Side-chain swaps in an antibody Fv directed at a Vibrio gamma-glutamylcyclotransferase family protein

The target, a gamma-glutamylcyclotransferase family protein from Vibrio, had the sequence: MHLVFVYGTLRQGESHHDYLNGSKLLGYFETPPSYALHDLGPYPGLIAGQQSIKGEVYQVDEKTLIKLDVLEDVPVEYRRETIDTPYGLAWIYIYQDTSGLTNLIESGDWCQRI

The starting antibody Fv had the sequence: VH: QVQLQESGPGLVKPSETLSLTCTVSGFSITSAILHWVRQAPGKGLEWLGVITSSGNTLYNTPFTSRLTISVDTSKNQFSLKLSSVTAADTAVYYCARTELNAFAHWGQGTLVTVSS VL: EIVLTQSPDFQSVTPKEKVTITCRASQSVGSKLHWYQQKPDQSPKLLIKHISTLESGIPSRFSGSGSGTDFTLTINSLEAEDAATYYCQQSDYTPRTFGQGTKLEIK

The predicted pose of the binder on its target:
Amino acid sequence: MHLVFVYGTLRQGESHHDYLNGSKLLGYFETPPSYALHDLGPYPGLIAGQQSIKGEVYQVDEKTLIKLDVLEDVPVEYRRETIDTPYGLAWIYIYQDTSGLTNLIESGDWCQRI
Amino acid sequence: QVQLQESGPGLVKPSETLSLTCTVSGFSITSAILHWVRQAPGKGLEWLGVITSSGNTLYNTPFTSRLTISVDTSKNQFSLKLSSVTAADTAVYYCARTELNAFAHWGQGTLVTVSS
Amino acid sequence: EIVLTQSPDFQSVTPKEKVTITCRASQSVGSKLHWYQQKPDQSPKLLIKHISTLESGIPSRFSGSGSGTDFTLTINSLEAEDAATYYCQQSDYTPRTFGQGTKLEIK
């Protein structure tokens, strides 16, 4: 079993949330101000920066984590890192290409990206 | 330059195991997600499965009981085994690598015929 | 499984004409819709990724458009070398699936 912090299309009400069907939501979490959330159009990219990012922590099985890695094209498009949460260490997907990111989501919340 | 090359027997008997190897160059096999795709003669493309950079696999549903994809990091190769083959498994078999989820790199393909 | 349906299955076309191939998905695939060209006895070749982004080295006469479930590949002044079979493909869900193909021939 793994913990995953999700901040984009995997969140409740978002286009890929069905990847988490059968996974347990442990709760909500806002990161330390260590990231920058960019709007890539159909999905976000998260890199190092100075924002706190809103998201959700899920407990997922190994098969679900494999499907997420394929969705995120790990390690080419995204990489997995760990982040401390109140629920335990969780995986977070970090965007690999930091060049050309021009559309910051100032709220730090994909669900309020406008 | 990224290159992929399929190899293996071109003829397999019914009920036996089809076994293919994809040799890659220009990248480490541990730095990519790698796929097998096939194409029956005169037909379209069919995705078979994927192996992640950490060695985990996902298979297309019709193949879950017959397909094994594995990696040999020391040889920079990954392989496909398809057991209990029939004439329906006759196809050109491709290995492929994704970039940004698209199949940007393909092997040249190898025809495998299942026949007595 | 997401079914991709291409139209037409086959088209005979005159050089210099504009050609349009459509791809309809059985459910939304977001931006993860790609187009491939395959000539006889060759591997598929990536033309367009993520609906509309041309792969490096692909001529600008090729373009892609669409959203959600409906996508289009356009060839804006067909050349003889464009005679091939074209496939759309989605990578938004497992299993990855391809359209049935559209064969273009030159008159």
């Amino acid at each position: 079993m793994h913990l995953v912090f999700v901040y984009g299309t995997l969140r409740q009400g978002e286009s890929h949330h069905d990847y988490l069907n059968g996974s347990k939501l442990l709760g909500y979490f806002e990161t330390p101000p260590s990231y920058a959330l960019h709007d890539l159009g159909p999905y976000p990219g998260l890199i190092a920066g100075q924002q706190s990012i809103k998201g959700e922590v899920y407990q997922v099985d190994e098969k679900t984590l494999i499907k997420l890695d394929v969705l995120e094209d790990v390690p080419v498009e995204y990489r997995r890192e760990t982040i401390d949460t109140p629920y335990g260490l969780a995986w977070i997907y970090i965007y690999q290409d930091t060049s050309g990111l021009t559309n910051l989501i100032e709220s730090g919340d994909w669900c309020q990206r406008i | 330059q990224v290159q992929l090359q399929e190899s293996g027997p071109g003829l397999v008997k019914p009920s036996e195991t089809l076994s293919l190897t994809c040799t890659v160059s220009g990248f480490s096999i541990t730095s990519a997600i790698l796929h097998w795709v096939r194409q029956a003669p005169g037909k379209g493309l069919e995705w078979l499965g994927v192996i992640t950079s950490s060695g985990n696999t996902l298979y297309n549903t019709p193949f879950t009981s017959r397909l094994t994809i594995s990696v040999d990091t020391s040889k920079n190769q990954f392989s496909l085994k398809l057991s209990s083959v029939t004439a329906a498994d006759t196809a050109v078999y491709y290995c492929a690598r994704t970039e940004l989820n698209a199949f940007a790199h393909w092997g040249q393909g190898t025809l495998v015929t299942v026949s007595s | 499984e997401i079914v991709l349906t291409q139209s037409p299955d086959f088209q005979s076309v005159t050089p210099k004409e504009k050609v349009t191939i459509t791809c309809r998905a059985s459910q939304s695939v977001g931006s993860k819709l790609h187009w491939y060209q395959q000539k006889p006895d060759q591997s598929p070749k990536l033309l367009i990724k993520h609906i509309s982004t041309l792969e490096s080295g692909i001529p600008s006469r090729f373009s892609g458009s669409g959203s959600g479930t409906d996508f289009t590949l356009t060839i804006n002044s067909l050349e003889a070398e464009d005679a091939a079979t074209y496939y759309c493909q989605q990578s938004d869900y497992t299993p990855r699936t391809f359209g049935q193909g559209t064969k273009l021939e030159i008159k």

The site combined a helix and loop running from Glu62 to Glu77 with a patch from Ser15 to Tyr19 and the nearby Pro42. The heavy chain lay against the former, around the acidic Asp73, and the light chain covered the rest. Binder residues carry the prefix H: (heavy) or L: (light), target residues carry none, and numbering is sequential along each chain. All structures and binding effects were computed, not measured. Each mutant was compared with the parent sequence, the best design up to that point.

L:Tyr93→Phe was predicted to weaken binding. In CDR-L3, the tyrosine had rested against Asp18 and Tyr19 and hydrogen-bonded to the Ser15 backbone. Loss of its hydroxyl may explain the result, although the mutant could not be placed reliably on the target.

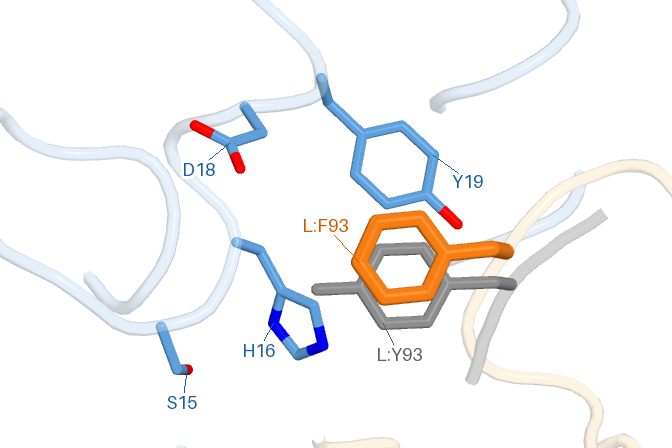
L:Tyr93→Phe beside Ser15, His16, Asp18 and Tyr19, with the old side chain gray, the new one orange and target residues blue. Dashes in these pictures mark polar contacts in a single prediction; some don't hold up in repeat predictions, and the text doesn't count them.

H:Arg97→Ser gave a predicted loss. This arginine at the base of CDR-H3 had only grazed Val76, and the mutant's binding geometry was uncertain, so direct contacts did not explain the result.

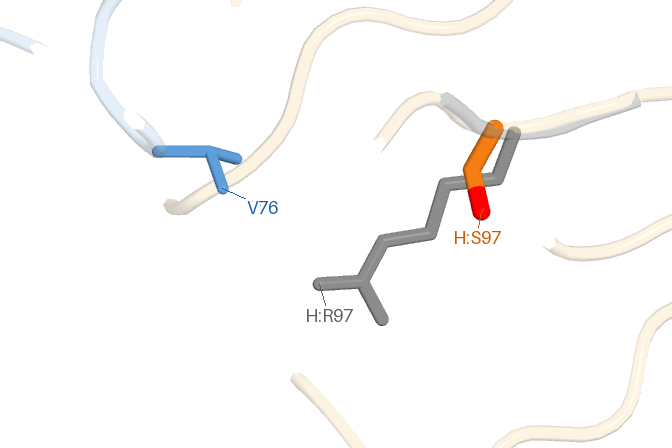
H:Arg97→Ser near Val76.

L:Arg96→Tyr was expected to enhance affinity greatly, and the mutant became the parent sequence. Both side chains at this CDR-L3 position merely brushed Val70, while hydrogen bonds from H:Thr98 to Asp73 and from H:Asn101 to the Leu71 backbone disappeared. The contacts did not account for the gain, though a neutral ring may suit the surroundings of a valine better than a charge does.

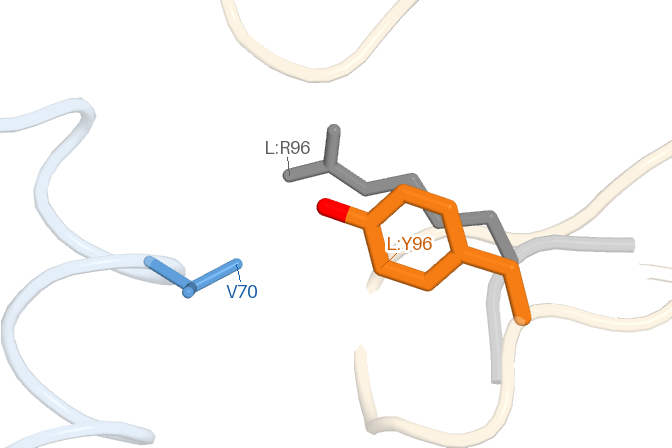
L:Arg96→Tyr near Val70.

With H:Leu58→Gln + L:Thr94→Asp, predicted binding was much weaker. The CDR-H2 leucine had lain along the helix at Lys63, Ile66 and Lys67, whereas the CDR-L3 threonine had lightly touched Tyr19, Lys67 and Val70. Polar replacements may have disrupted this packing, but no dependable model of the complex emerged and neither swap was tested alone.

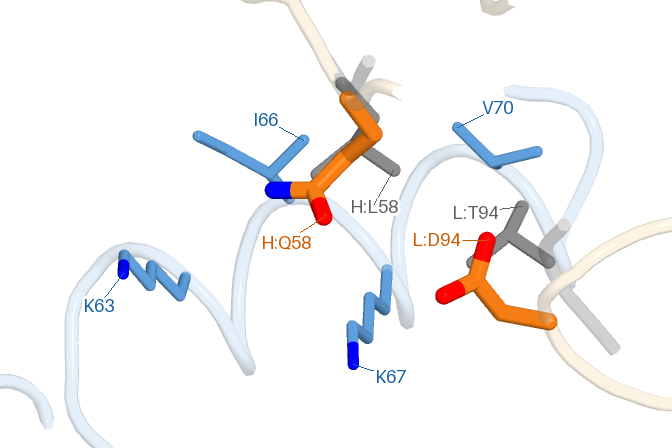
H:Leu58→Gln + L:Thr94→Asp with Lys63, Ile66, Lys67 and Val70.

L:Gly30→His produced a predicted gain and was carried forward. Glycine had made no lasting contact from this CDR-L1 position. Histidine reached Ser15 and His16, probably helping by covering more of the target surface.

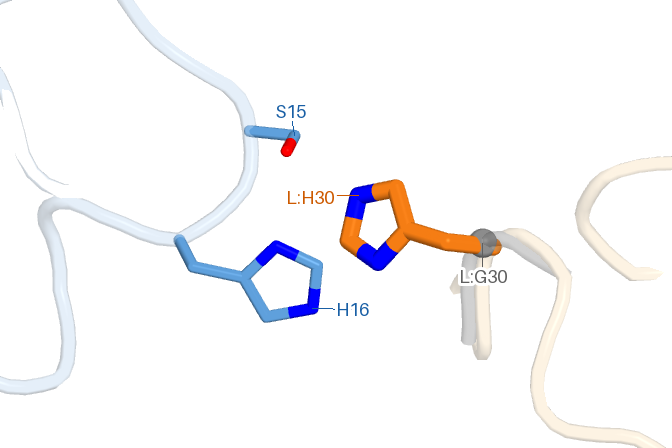
L:Gly30→His beside Ser15 and His16.

The L:His30→Asp mutant was predicted to bind far worse. Aspartate only skimmed Ser15, His16 and Pro42, and L:Asp92 also stopped packing against His16. A short, charged side chain appeared to be a poor substitute for the ring.

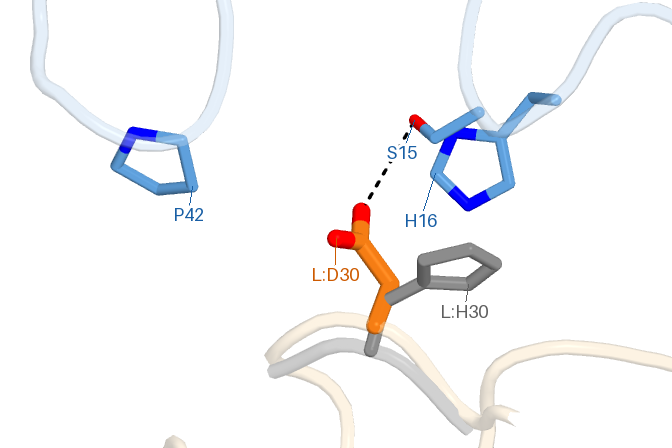
L:His30→Asp with Ser15, His16 and Pro42.

H:Leu58→Glu was expected to reduce affinity. Glutamate stayed against Lys67 and formed a salt bridge with it, and L:Thr94 gained a hydrogen bond to the same lysine, but packing on Lys63 and Ile66 was lost. Broad nonpolar contact with the helix seemed to be worth more than the charge pair.

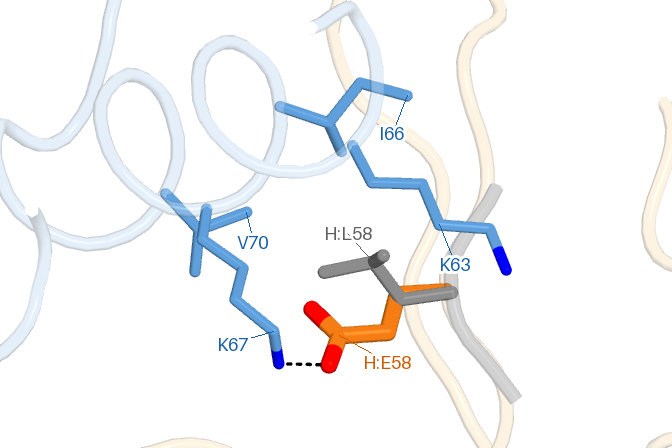
H:Leu58→Glu with Lys63, Ile66, Lys67 and Val70.

H:Ser31→Val + H:Asn101→Arg brought a large predicted loss. In CDR-H1, valine remained as marginal to Pro75 and Val76 as serine had been. In CDR-H3, arginine exchanged the asparagine's hydrogen bond to the Val70 backbone for one to the Leu71 backbone, lay along Leu71, Glu72 and Asp73, and formed a salt bridge with Glu77. L:Tyr96 also settled onto Val70. These added contacts did not explain the loss. Accommodating a long, charged side chain may have been costly, but the swaps were not separated.

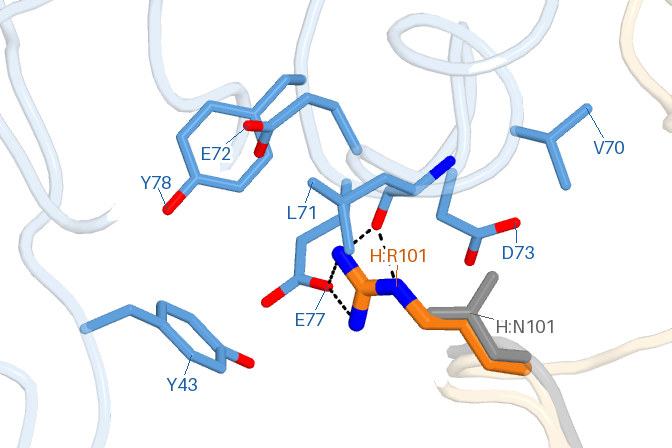
H:Asn101→Arg among Val70, Leu71, Glu72, Asp73 and Glu77.

H:Ile33→Asp left predicted binding about the same and was not retained. The CDR-H1 isoleucine had packed against Asp73 and Val74, whereas aspartate put a like charge near Asp73. A new hydrogen bond from H:Ser53 to the Val74 backbone may have offset that cost.

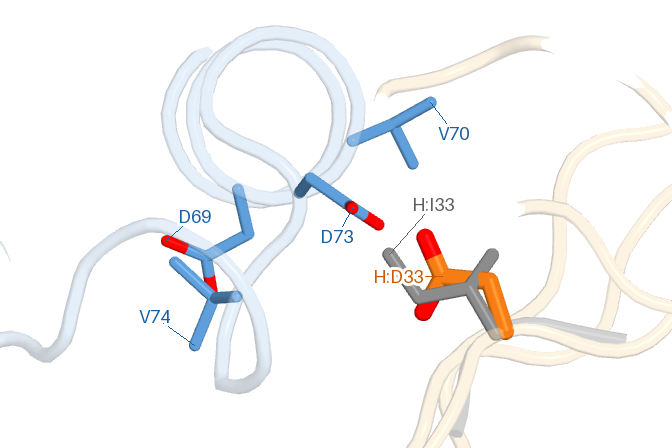
H:Ile33→Asp with Asp69, Val70, Asp73 and Val74.

H:Ile33→Gln + H:Leu100→Tyr was predicted to strengthen binding, and both swaps entered the parent sequence. Glutamine kept contact with Asp73 and hydrogen-bonded to the backbones of Asp69 and Val74. The CDR-H3 tyrosine, like the leucine, lay against Glu77 and bonded to Asp73 through its own backbone. Elsewhere, H:Thr98 and the H:Asn101 backbone regained hydrogen bonds to Asp73, and H:Leu58 reached Val70. The glutamine's bonds offered a plausible explanation, but the gain could be assigned only to the pair.

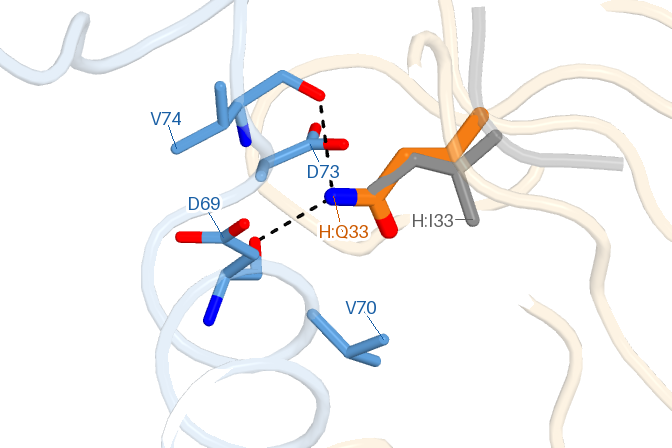
H:Ile33→Gln with Asp69, Val70, Asp73 and Val74.

For H:Tyr100→Asp + L:Ser31→Thr, predicted binding was weaker. Aspartate added a hydrogen bond to Tyr43 and, through its backbone, another to Glu77, but placed its charge near that glutamate. The CDR-L1 threonine met Pro42 as serine had, and H:Leu58 lost contact with Lys63. Repulsion from Glu77 was a possible cause, although neither swap was isolated.

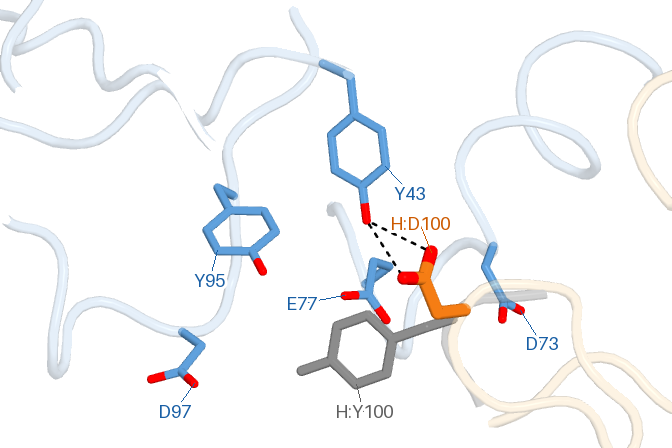
H:Tyr100→Asp with Tyr43, Asp73, Glu77, Tyr95 and Asp97.

H:Gln33→Arg was expected to reduce affinity sharply. Arginine preserved the glutamine's contacts and added a salt bridge with Asp73, packing on Val70 and a hydrogen bond to the Val70 backbone. H:Asn101 also pressed against Asp73, while H:Leu58 lost Lys63. The contacts hardly explained so large a loss; crowding or the cost of burying a charge may have contributed.

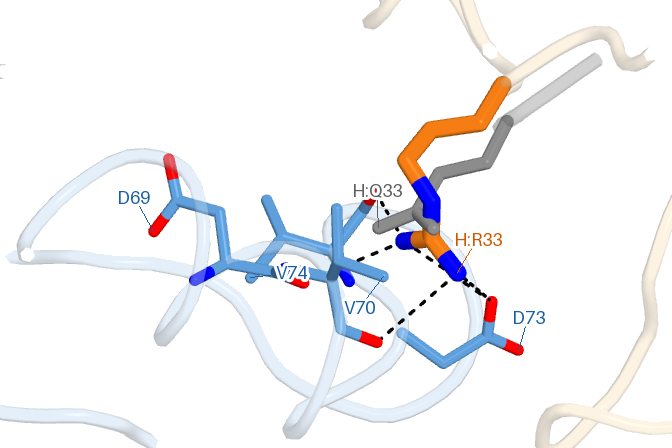
H:Gln33→Arg with Asp69, Val70, Asp73 and Val74.

H:Thr98→Pro made no appreciable difference to predicted binding, and threonine was kept. Proline gave up the hydrogen bond from this CDR-H3 position to Asp73 and scarcely touched that residue, suggesting that the bond was dispensable.

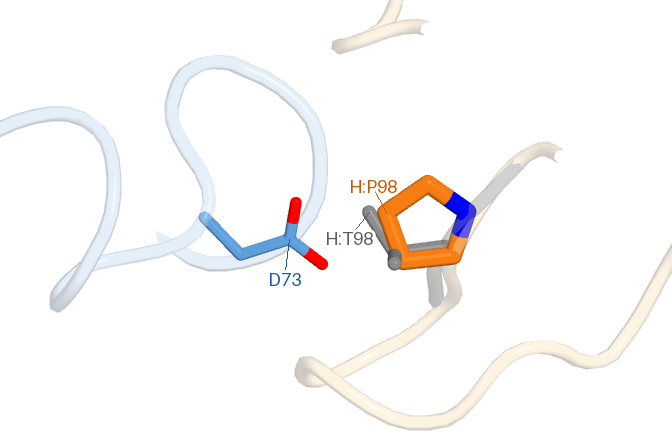
H:Thr98→Pro near Asp73.

The L:Asp92→Ile + L:Tyr96→Phe mutant was predicted to bind worse. In CDR-L3, isoleucine still packed against His16 and bonded to Tyr19 through its backbone, but could not reproduce the aspartate's hydrogen bond to His16. Phenylalanine rested on Val70, as the parent's tyrosine by now did. A new hydrogen bond from L:His30 to the Ser15 backbone apparently did not compensate.

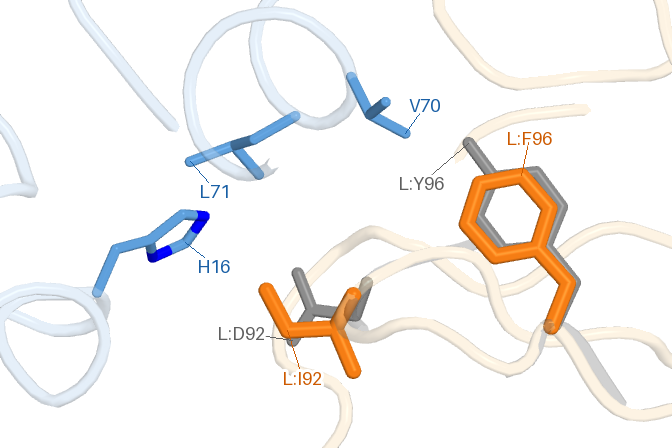
L:Asp92→Ile + L:Tyr96→Phe with His16, Val70 and Leu71.

L:Tyr96→Phe alone left predicted affinity essentially unchanged and was not adopted. The ring stayed on Val70, and L:Lys32 gained a hydrogen bond to the Leu71 backbone. The hydroxyl therefore seemed unnecessary, which pointed to L:Asp92→Ile as the source of the preceding loss.

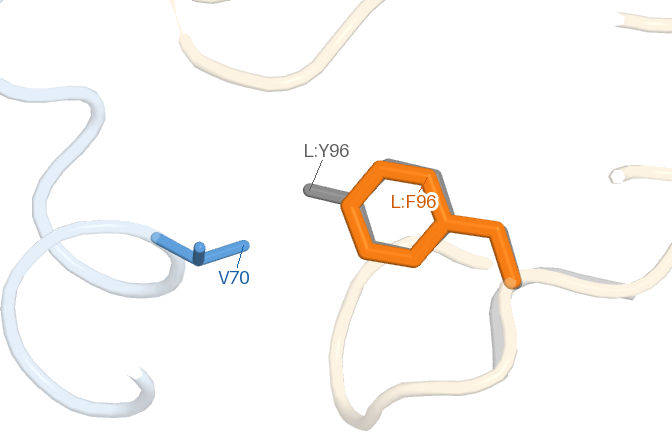
L:Tyr96→Phe near Val70.

With L:Tyr93→Arg, predicted binding was about equal to that of the parent sequence, which stood. The tyrosine had packed against Asp18 and Tyr19 and, in this background, hydrogen-bonded to Asp18. Arginine kept the Tyr19 contact and formed a salt bridge with Asp18. Together with the earlier phenylalanine result, this suggested a need for both packing and a hydrogen-bond donor.

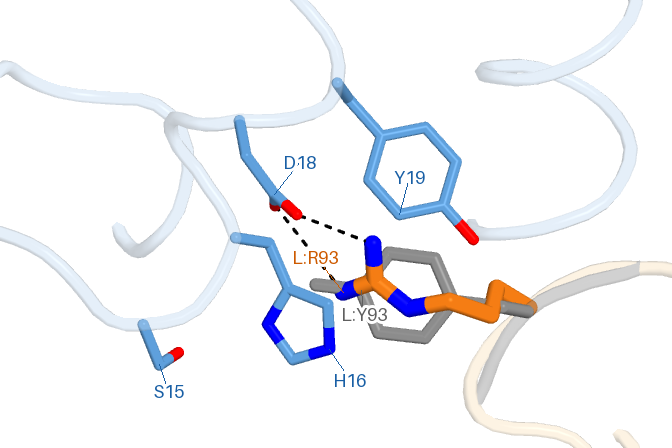
L:Tyr93→Arg beside Ser15, His16, Asp18 and Tyr19.

H:Ser31→Ile + H:Gln33→Asp resulted in a predicted loss. Isoleucine, like serine, only brushed Pro75 and Val76. Aspartate gave up the glutamine's bonds to the Asp69 and Val74 backbones and brought negative charge near Asp73. In addition, H:Leu58 lost Lys63 and Val70, and H:Thr98 lost its bond to Asp73. Aspartate had earlier matched isoleucine at this position, so the missing glutamine contacts may have mattered more than repulsion, though an effect of H:Ile31 could not be excluded.

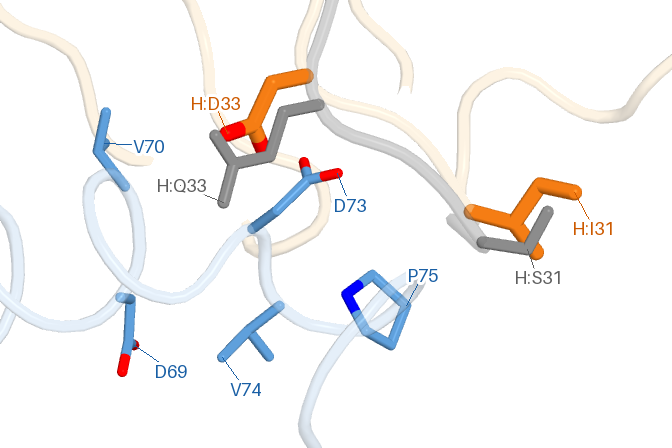
H:Ser31→Ile + H:Gln33→Asp with Asp69, Val70, Asp73, Val74 and Pro75.

The best design overall carried H:Ile33→Gln + H:Leu100→Tyr + L:Gly30→His + L:Arg96→Tyr. It was predicted to bind far better than the starting Fv, and its interface was modelled with confidence.

Its sequence was: VH: QVQLQESGPGLVKPSETLSLTCTVSGFSITSAQLHWVRQAPGKGLEWLGVITSSGNTLYNTPFTSRLTISVDTSKNQFSLKLSSVTAADTAVYYCARTEYNAFAHWGQGTLVTVSS VL: EIVLTQSPDFQSVTPKEKVTITCRASQSVHSKLHWYQQKPDQSPKLLIKHISTLESGIPSRFSGSGSGTDFTLTINSLEAEDAATYYCQQSDYTPYTFGQGTKLEIK

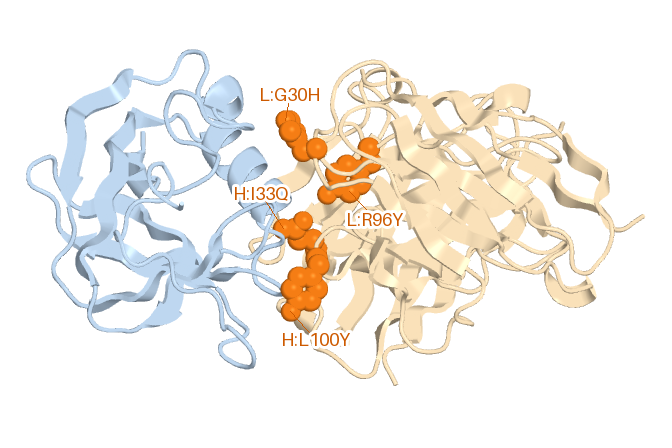
The final complex, with the target pale blue, the binder pale orange and side chains that differ from the start as orange spheres.

Along the target helix, the predictions favored nonpolar packing: leucine at H:58 and an aromatic ring, either tyrosine or phenylalanine, at L:96 against Val70. Around Asp73 and Glu77 they favored neutral residues making hydrogen bonds to or from backbone, namely H:Gln33 together with H:Tyr100, and H:Asn101. On the patch from Ser15 to Tyr19 they favored a histidine ring at L:30, a hydrogen-bonding aspartate at L:92, and tyrosine or arginine at L:93. Position H:98 tolerated the loss of its hydrogen bond, whereas H:Arg97 was better retained despite its minimal contact.

The predictions argued against acidic residues at L:30 and H:58 and against arginine at H:33 and L:96. Less certainly, because the swaps came in pairs, they also disfavored arginine at H:101 and aspartate at H:100. No mutant that added a salt bridge improved predicted binding, so close fit and neutral hydrogen bonding appeared to be better guides at this site than matching its charges.